The target is a DUF7053 domain-containing protein from Botryosphaeria dothidea, possibly one domain of it: MFTTPTTTLTITTTKPLPAGLDVDAAKETALALLHDHPALISLNPLLARYERIPPSHGAPNAYIITDRLPYLPFGLWTGELHIYAEFVDKADGVLTKVRAPGGFVSEGVYSVREEEGKWMVEESVEARCPLGLGWYVEGTTKKSHEVILGKFVEEVRTRIEKKKGEGSAVVDGQ

The starting design is a 66-residue minibinder: QEFESAKDFVKAFFENLEIYADTGDPEPLKEFIKNLTPEEKQFILFLMSQVPPDEAPEEFKKFKNQ

The two are predicted to dock like this:
């Protein structure tokens, strides 16, 4: 396969967490979601399945992620794509390492940070890919990660609202 | 079929895809796919997974001109 020479690119995506009455709930819920690796993996719209695999040295949370593409253009063939991913939890986020076909390798840093009184989630990805494909990988990765991080923010909002709904139901009934 | 670079390989794939899209003739694309190794198939699947299906033809045309 065409794995050498390679090029390196960096892509950063930042989004505000839900603005609400309980600012600390947004931070805490976002961190919990980042540490919930199956939930994070499930934000992927192509996900068919995932499985946890024996940890490698220094990476106790490793997975094989299987994506299913319904077809290549014009229905000529369908296929399952296998991607390797590792997760390392941090107090303020999570580190990711991804290996994909064609010599694609990436390292990501998700972090939850405060900016001017608002909590933000940020993903910074450093990717290596075959020389000549950097423009394609950069463009498509930026688009797909904007979508995924948007789904992340929506899942945080949903989890905050679910907690409040459960508390409200108890108070109202008795 | 041997390619000097990943760029050339991907370009060849998208050129065959464009033939099918423009002419309706799937045979060049089918022959190209028939000759791919499992690793090459995985590579193409990965690249296509990065583009929403409804945007794929336009994005692949851009790649051809690189």
């Amino acid at each position: 396969m065409f794995t050498t020479p390679t090029t390196t690119l960096t892509i950063t995506t930042t989004k505000p967490l839900p603005a609400g009455l309980d600012v600390d709930a947004a931070k805490e819920t976002a961190l919990a979601l980042l540490h919930d690796h199956p939930a994070l993996i499930s934000l992927n719209p192509l996900l068919a399945r995932y499985e946890r695999i024996p940890p490698s040295h220094g990476a106790p949370n490793a997975y094989i992620i299987t994506d299913r593409l319904p077809y290549l253009p014009f229905g000529l063939w369908t296929g399952e794509l296998h991607i390797y991913a590792e997760f390392v939890d941090k107090a303020d986020g999570v580190l990711t390492k991804v290996r994909a076909p064609g010599g694609f390798v990436s390292e990501g840093v998700y972090s939850v940070r405060e900016e001017e009184g608002k909590w933000m989630v940020e993903e910074s990805v450093e990717a290596r890919c075959p020389l000549g494909l950097g423009w394609y990988v950069e463009g498509t990765t930026k688009k797909s990660h904007e979508v995924i991080l948007g789904k992340f923010v929506e899942e945080v909002r949903t989890r905050i609202e679910k907690k409040k709904g459960e508390g409200s139901a108890v108070v109202d009934g008795q | 079929q041997e390619f000097e670079s990943a760029k050339d390989f991907v370009k060849a794939f998208f050129e065959n895809l464009e033939i099918y899209a423009d002419t309706g003739d799937p045979e060049p694309l089918k022959e190209f796919i028939k000759n791919l190794t499992p690793e090459e198939k995985q590579f193409i699947l990965f690249l296509m997974s990065q583009v929403p299906p409804d945007e794929a033809p336009e994005e692949f045309k851009k790649f051809k001109n690189q």

The binder's third helix lies across a largely hydrophobic site, formed by target strand residues L81, A100, P101 and F104, a loop running from L69 to G79, and a helix bearing L133, Y136, T140 and K143. All structures and outcomes here come from computation, and no affinity is measured. Every replacement is in the binder, and each mutant is built from and compared with the best design so far.

L47Q with V51W gives a large predicted loss. Originally, L47 rests against target Y136 and hydrogen-bonds to it through the backbone, while V51 meets target Y136 and T140. The mutant cannot be placed reliably, so polarity at 47 and bulk at 51 are only possible causes.

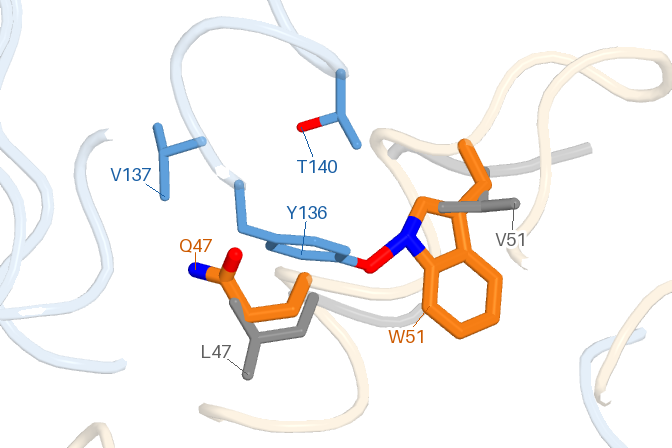
V51W and L47Q near target Y136, V137 and T140, with old side chains gray, new ones orange and target residues blue. Only one of the repeated predictions is pictured each time, with dashes for its possible hydrogen bonds; the text counts only contacts that most of the models share.

L45V with V51A scores far below the starting design. L45, in the third helix, normally fits among target L69, W77, G79 and L81. Both replacements remove hydrophobic surface, but no dependable complex emerges to show which matters.

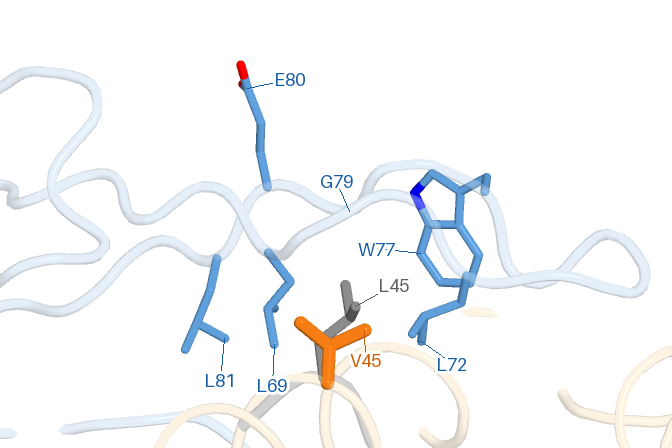
L45V beside target L69, W77, G79 and L81.

For K7Q with L45Q, the predicted effect is strongly negative. K7, in the first helix, only grazes target G132 and L133, whereas L45 is well surrounded. The binding mode becomes uncertain, plausibly because a polar amide suits the nonpolar surroundings of 45 poorly.

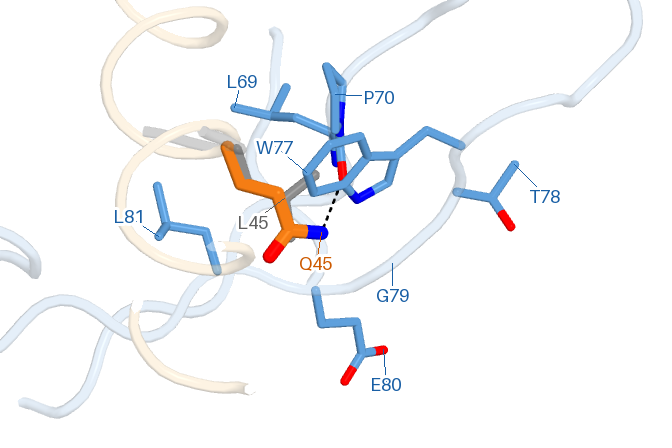
L45Q among target L69, W77, G79 and L81.

The L45V and V51I mutant is predicted to bind more weakly. V45 keeps leucine's partners and adds target L72, while I51 keeps target Y136, leaves T140 and forms a backbone hydrogen bond to Y71. These contacts do not explain the loss, though valine's lower helix propensity may contribute.

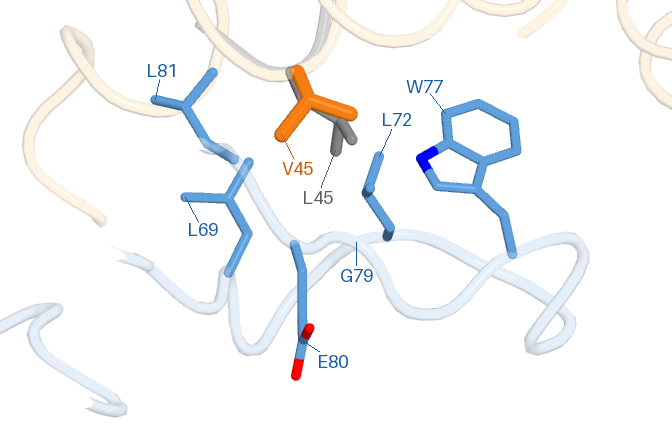
L45V with target L69, L72, W77 and L81.

Y20H with F43M leaves the prediction essentially unchanged, and neither is kept. H20, in the first helix, holds target F74 but lets go of L76. Methionine at 43 trades target M1 and L133 for F2 and F104 while staying against G102, suggesting that this patch accepts another sizeable hydrophobic residue.

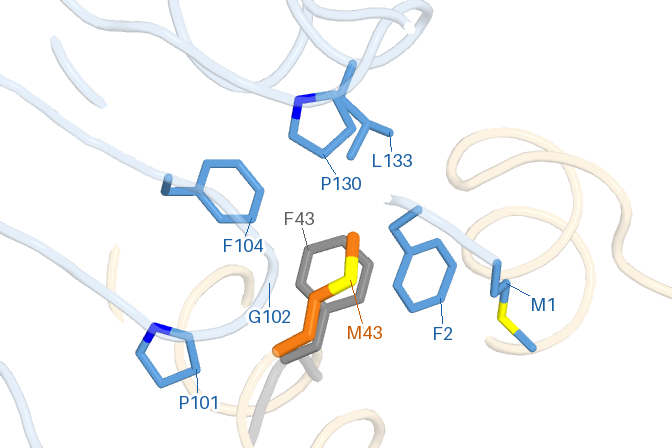
F43M near target M1, F2, G102, F104 and L133.

Q50L with E59Y yields a predicted gain, and both are carried forward. Q50 lies against target T140, whereas L50 only brushes that residue and its neighbours. In the fourth helix, position 59 exchanges a salt bridge with target K143 for aromatic contact with Y136 and T140. Covering this helix face may be worth more than the ion pair, although the two replacements cannot be separated.

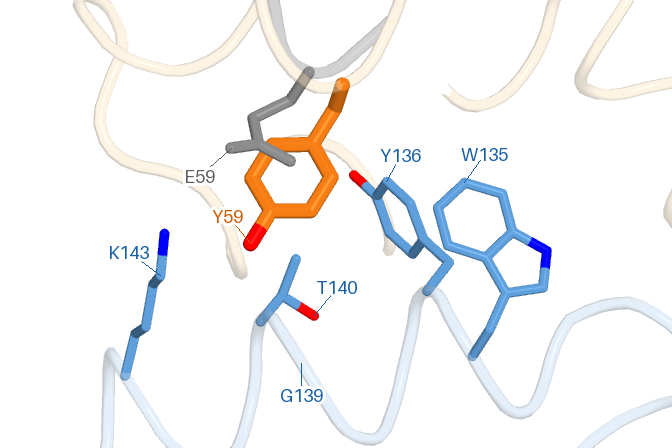
E59Y beside target Y136, T140 and K143.

The predicted effect of F9I with M48I is negative. The shorter I9, in the first helix, no longer reaches target F2, and position 48 switches from target L72 to L69. Binder V51 and Y59 also lose target Y136, so the cost may extend beyond the replaced residues.

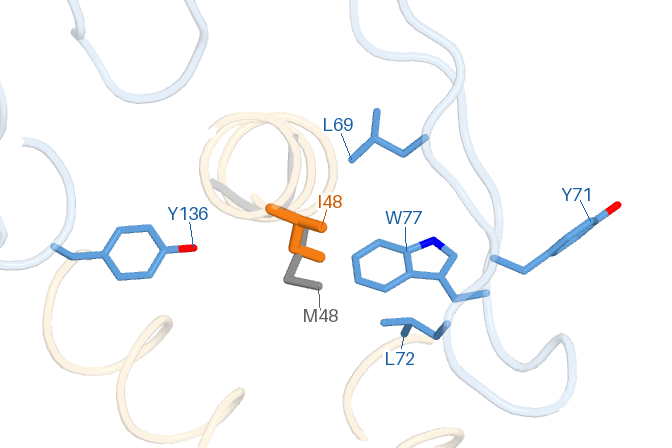
M48I near target L69, Y71 and L72.

L50P with V51Y scores below the best design so far. P50 meets target T140, and Y51 leaves target Y136 for K143 while keeping T140. The binder shifts, and its M48 loses target L72. Proline lacks a backbone NH and may distort the end of the third helix, while tyrosine may be too bulky for the following loop.

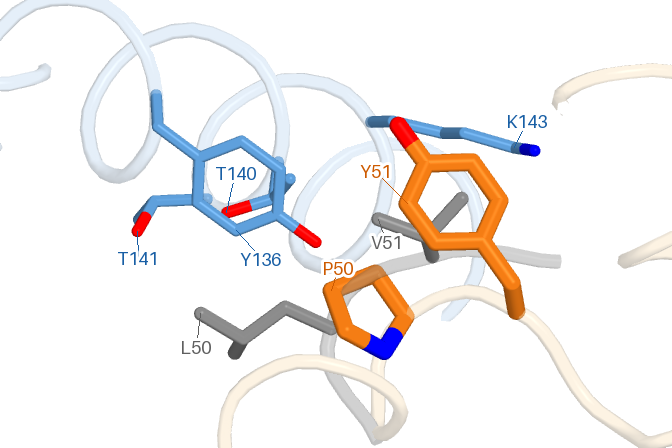
V51Y and L50P beside target Y136, T140 and K143.

Q42W with L47Y is predicted to bind more weakly. Q42 hydrogen-bonds to the backbone of target E80 and H82, whereas W42 stays against L81 and P101 without those bonds. Y47 reaches beyond target Y136 to G102, F104, L133 and V137 and hydrogen-bonds to the G102 backbone. The broader contact apparently fails to offset the lost strand bonds, or itself crowds the interface.

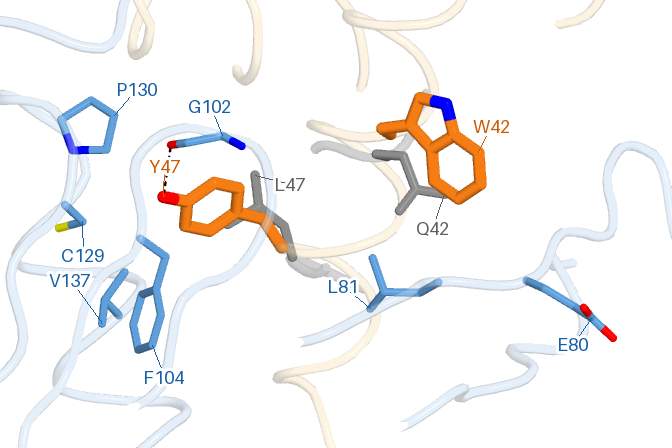
L47Y and Q42W with target E80, L81, G102, F104 and V137.

A large predicted loss follows A6W with L45H. In the first helix, W6 keeps target P130 but loses F2. H45 extends beyond target G79 and L81 to L69, E80 and W77, hydrogen-bonding to W77, but binder Q42 loses its bond to target H82. Either a polar ring at 45 or a bulky one at 6 could disturb the fit.

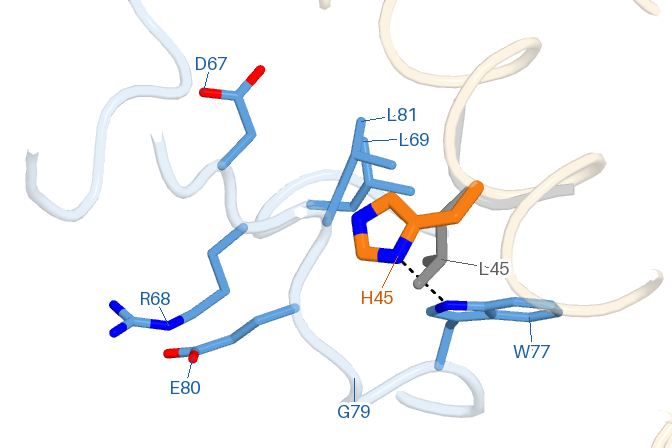
L45H among target L69, W77, G79, E80 and L81.

P26E with L47K falls far below the best design so far, and the model finds no trustworthy arrangement. P26, in the second helix, has no persistent target contact beforehand, while L47 sits against target Y136. Placing a charge on that hydrophobic surface is a plausible cause.

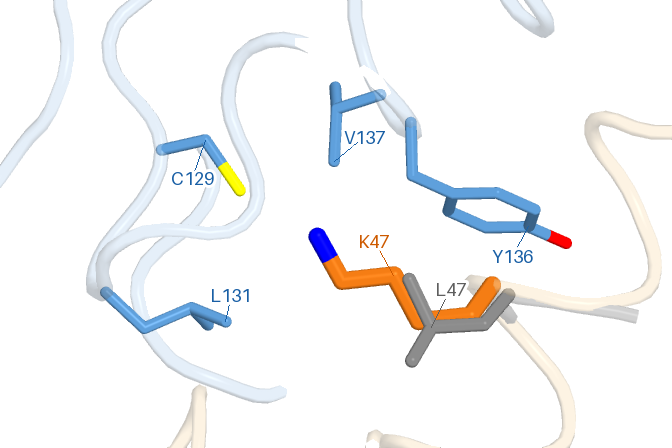
L47K near target Y136 and V137.

For A21L with V51A, the predicted effect is positive, and both are retained. Position 21, in the first helix, makes no steady target contact before or after. A51 only skims target Y136 and T140, which valine contacts more fully, while binder L50 gains target V137 and binder F9 gains target M1. A smaller residue at 51 may let the helix settle closer. This result also makes L45V the likelier liability in the earlier pairing with V51A.

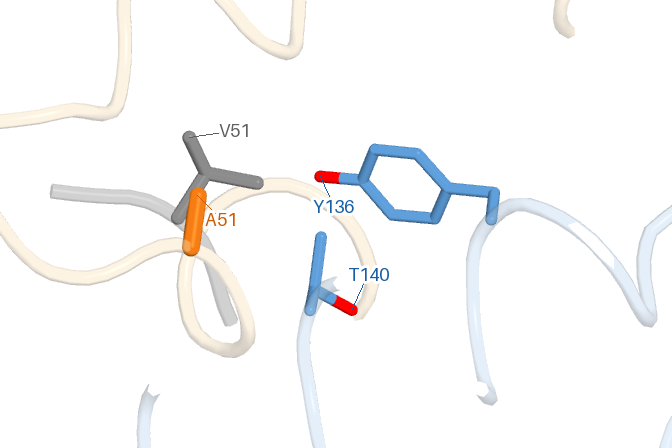
V51A beside target Y136 and T140.

F13W with E40Y scores about level with the best design so far and is set aside. Position 13 stays clear of the target, and Y40, in the third helix, adds target F2 to the existing M1 contact. Binder F63 loses target Y136, so small gains and losses may cancel.

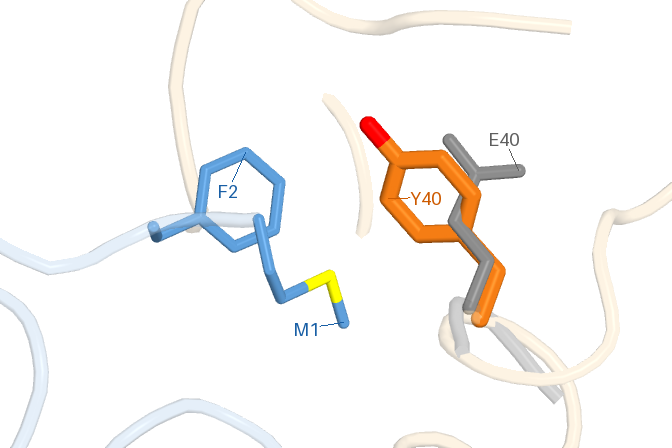
E40Y next to target M1 and F2.

L47I with L50Q produces no clear predicted change, and the pair is not kept. I47 preserves both the contact and the backbone hydrogen bond with target Y136. Returning 50 to glutamine keeps target Y136 and picks up T140, but gives up V137 and a backbone hydrogen bond to S144. The replacements may be individually neutral or may offset each other.

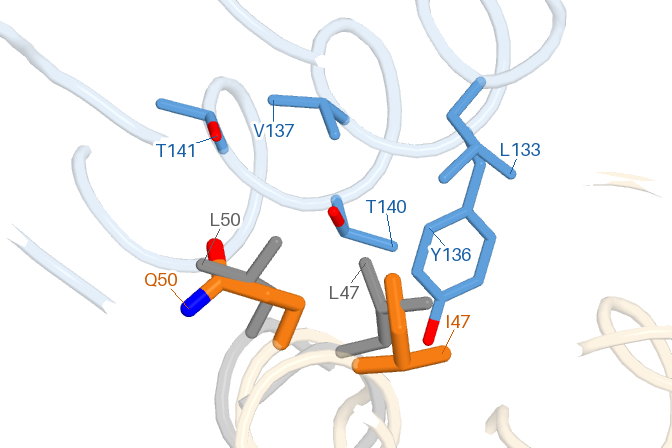
L50Q and L47I with target Y136, V137 and T140.

F9T with I33F brings a predicted loss. T9 abandons target M1 and F2, while position 33, in the second helix, moves from target L76 to W77. Both smaller residues tried at 9 lose the target's N-terminus, suggesting that phenylalanine's reach is useful.

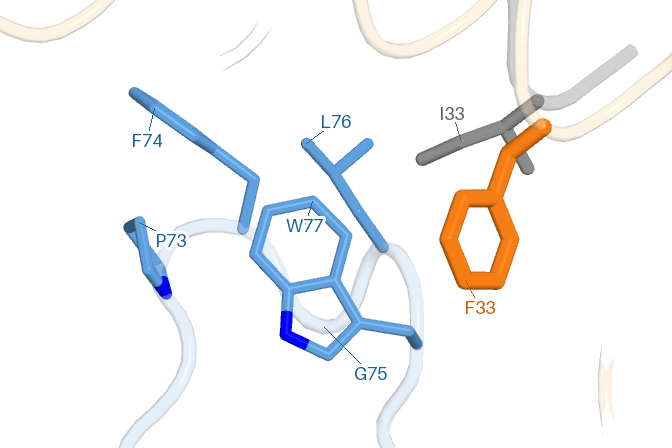
I33F beside target L76 and W77.

Q42D with L47A is predicted to bind much more weakly. D42 keeps only target P101, losing L81 and the backbone bonds to E80 and H82; aspartate is shorter and normally cannot donate a side-chain hydrogen bond. A47 retains the backbone bond to target Y136 but loses the packing contact. Both changes probably loosen the third helix.

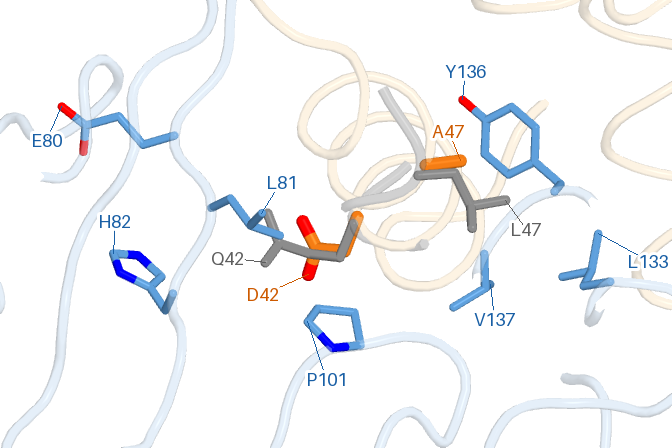
Q42D and L47A near target E80, L81, H82, P101 and Y136.

V10T with L47I scores far above the best design so far, and both are carried forward. T10, in the first helix, touches target L133 more lightly than valine does, and I47 keeps leucine's interactions with target Y136. Elsewhere, binder Y20, P26 and L45 gain target L72, P73 and L69, respectively, though Y20 loses F74. The local contacts do not explain so large a gain, which may reflect a subtle reseating against the target loop.

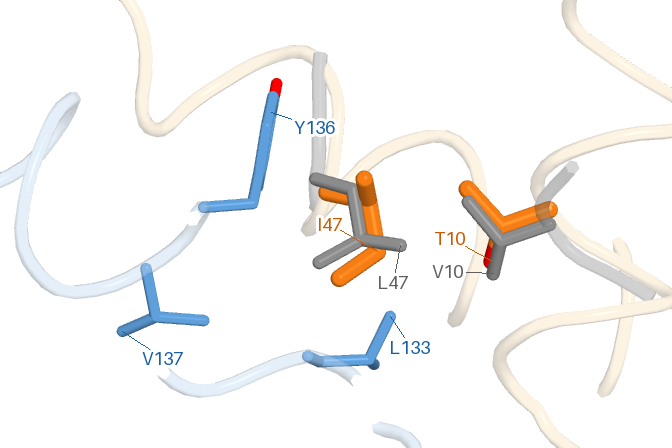
L47I and V10T beside target L133, Y136 and V137.

The predicted effect of F46A with L50I is strongly negative. Binder F46 spans target L81, A100, P101 and F104, whereas alanine reaches only L81 and F104. I50 keeps the backbone bond to target S144 and exchanges V137 for F104, T140 and T141. Removing the ring probably leaves a cavity, and binder Y20 and P26 also lose their new loop contacts.

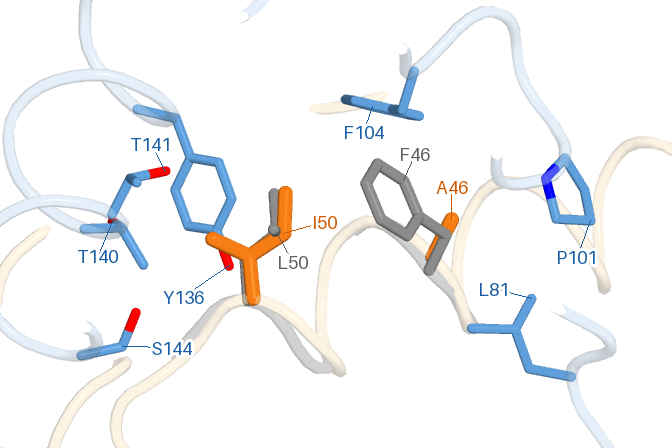
L50I and F46A among target L81, P101, F104, T140 and S144.

A6Y with Y59N results in a large predicted loss. Y6 keeps target F2 and P130 and adds T4 and G102, but leaves L133. N59 makes only glancing contact with target T140, which tyrosine covers. Binder Y20 and P26 again lose target L72 and P73. Crowding at 6 and lost aromatic surface at 59 are both plausible causes.

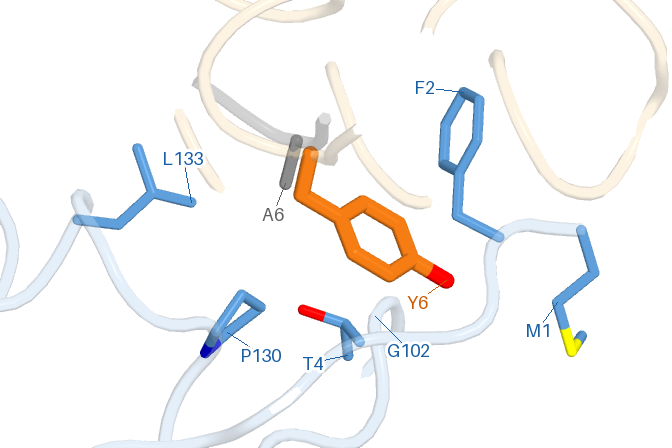
A6Y near target F2, T4, G102, P130 and L133.

The best design overall carries V10T, A21L, L47I, Q50L, V51A and E59Y. It scores far above the start and has a confidently predicted interface.

Its sequence is: QEFESAKDFTKAFFENLEIYLDTGDPEPLKEFIKNLTPEEKQFILFIMSLAPPDEAPEYFKKFKNQ

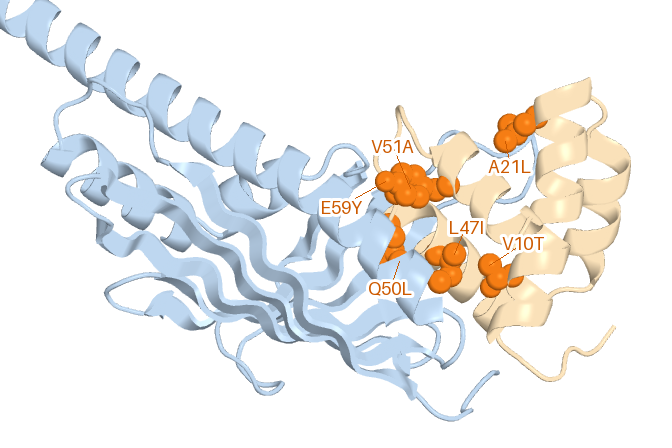
The final complex, with the target pale blue, the binder pale orange and side chains that differ from the start as orange spheres.

The predictions favor a binder anchored by its third helix, although the paired replacements make each preference an inference. Glutamine at 42 bonds to the backbone of target E80 and H82, leucine at 45 fits between target L69, W77 and L81, and phenylalanine at 46 covers target A100, P101 and F104. Position 47 suits isoleucine or leucine against target Y136, and 43 accepts phenylalanine or methionine. Around this core, the favored residues are alanine at 6 and 51, phenylalanine at 9, and tyrosine at 59 over target T140, with leucine at 50 and threonine at 10 less clearly explained.

The predictions argue against polar or charged residues at 45 and 47, shortened side chains at 9, 45, 46 and 47, large aromatics at 6, 47 and 51, proline at 50, and loss of the hydrogen bonds at 42. They appear to reward side chains that fit this hydrophobic surface over those that simply touch more of it.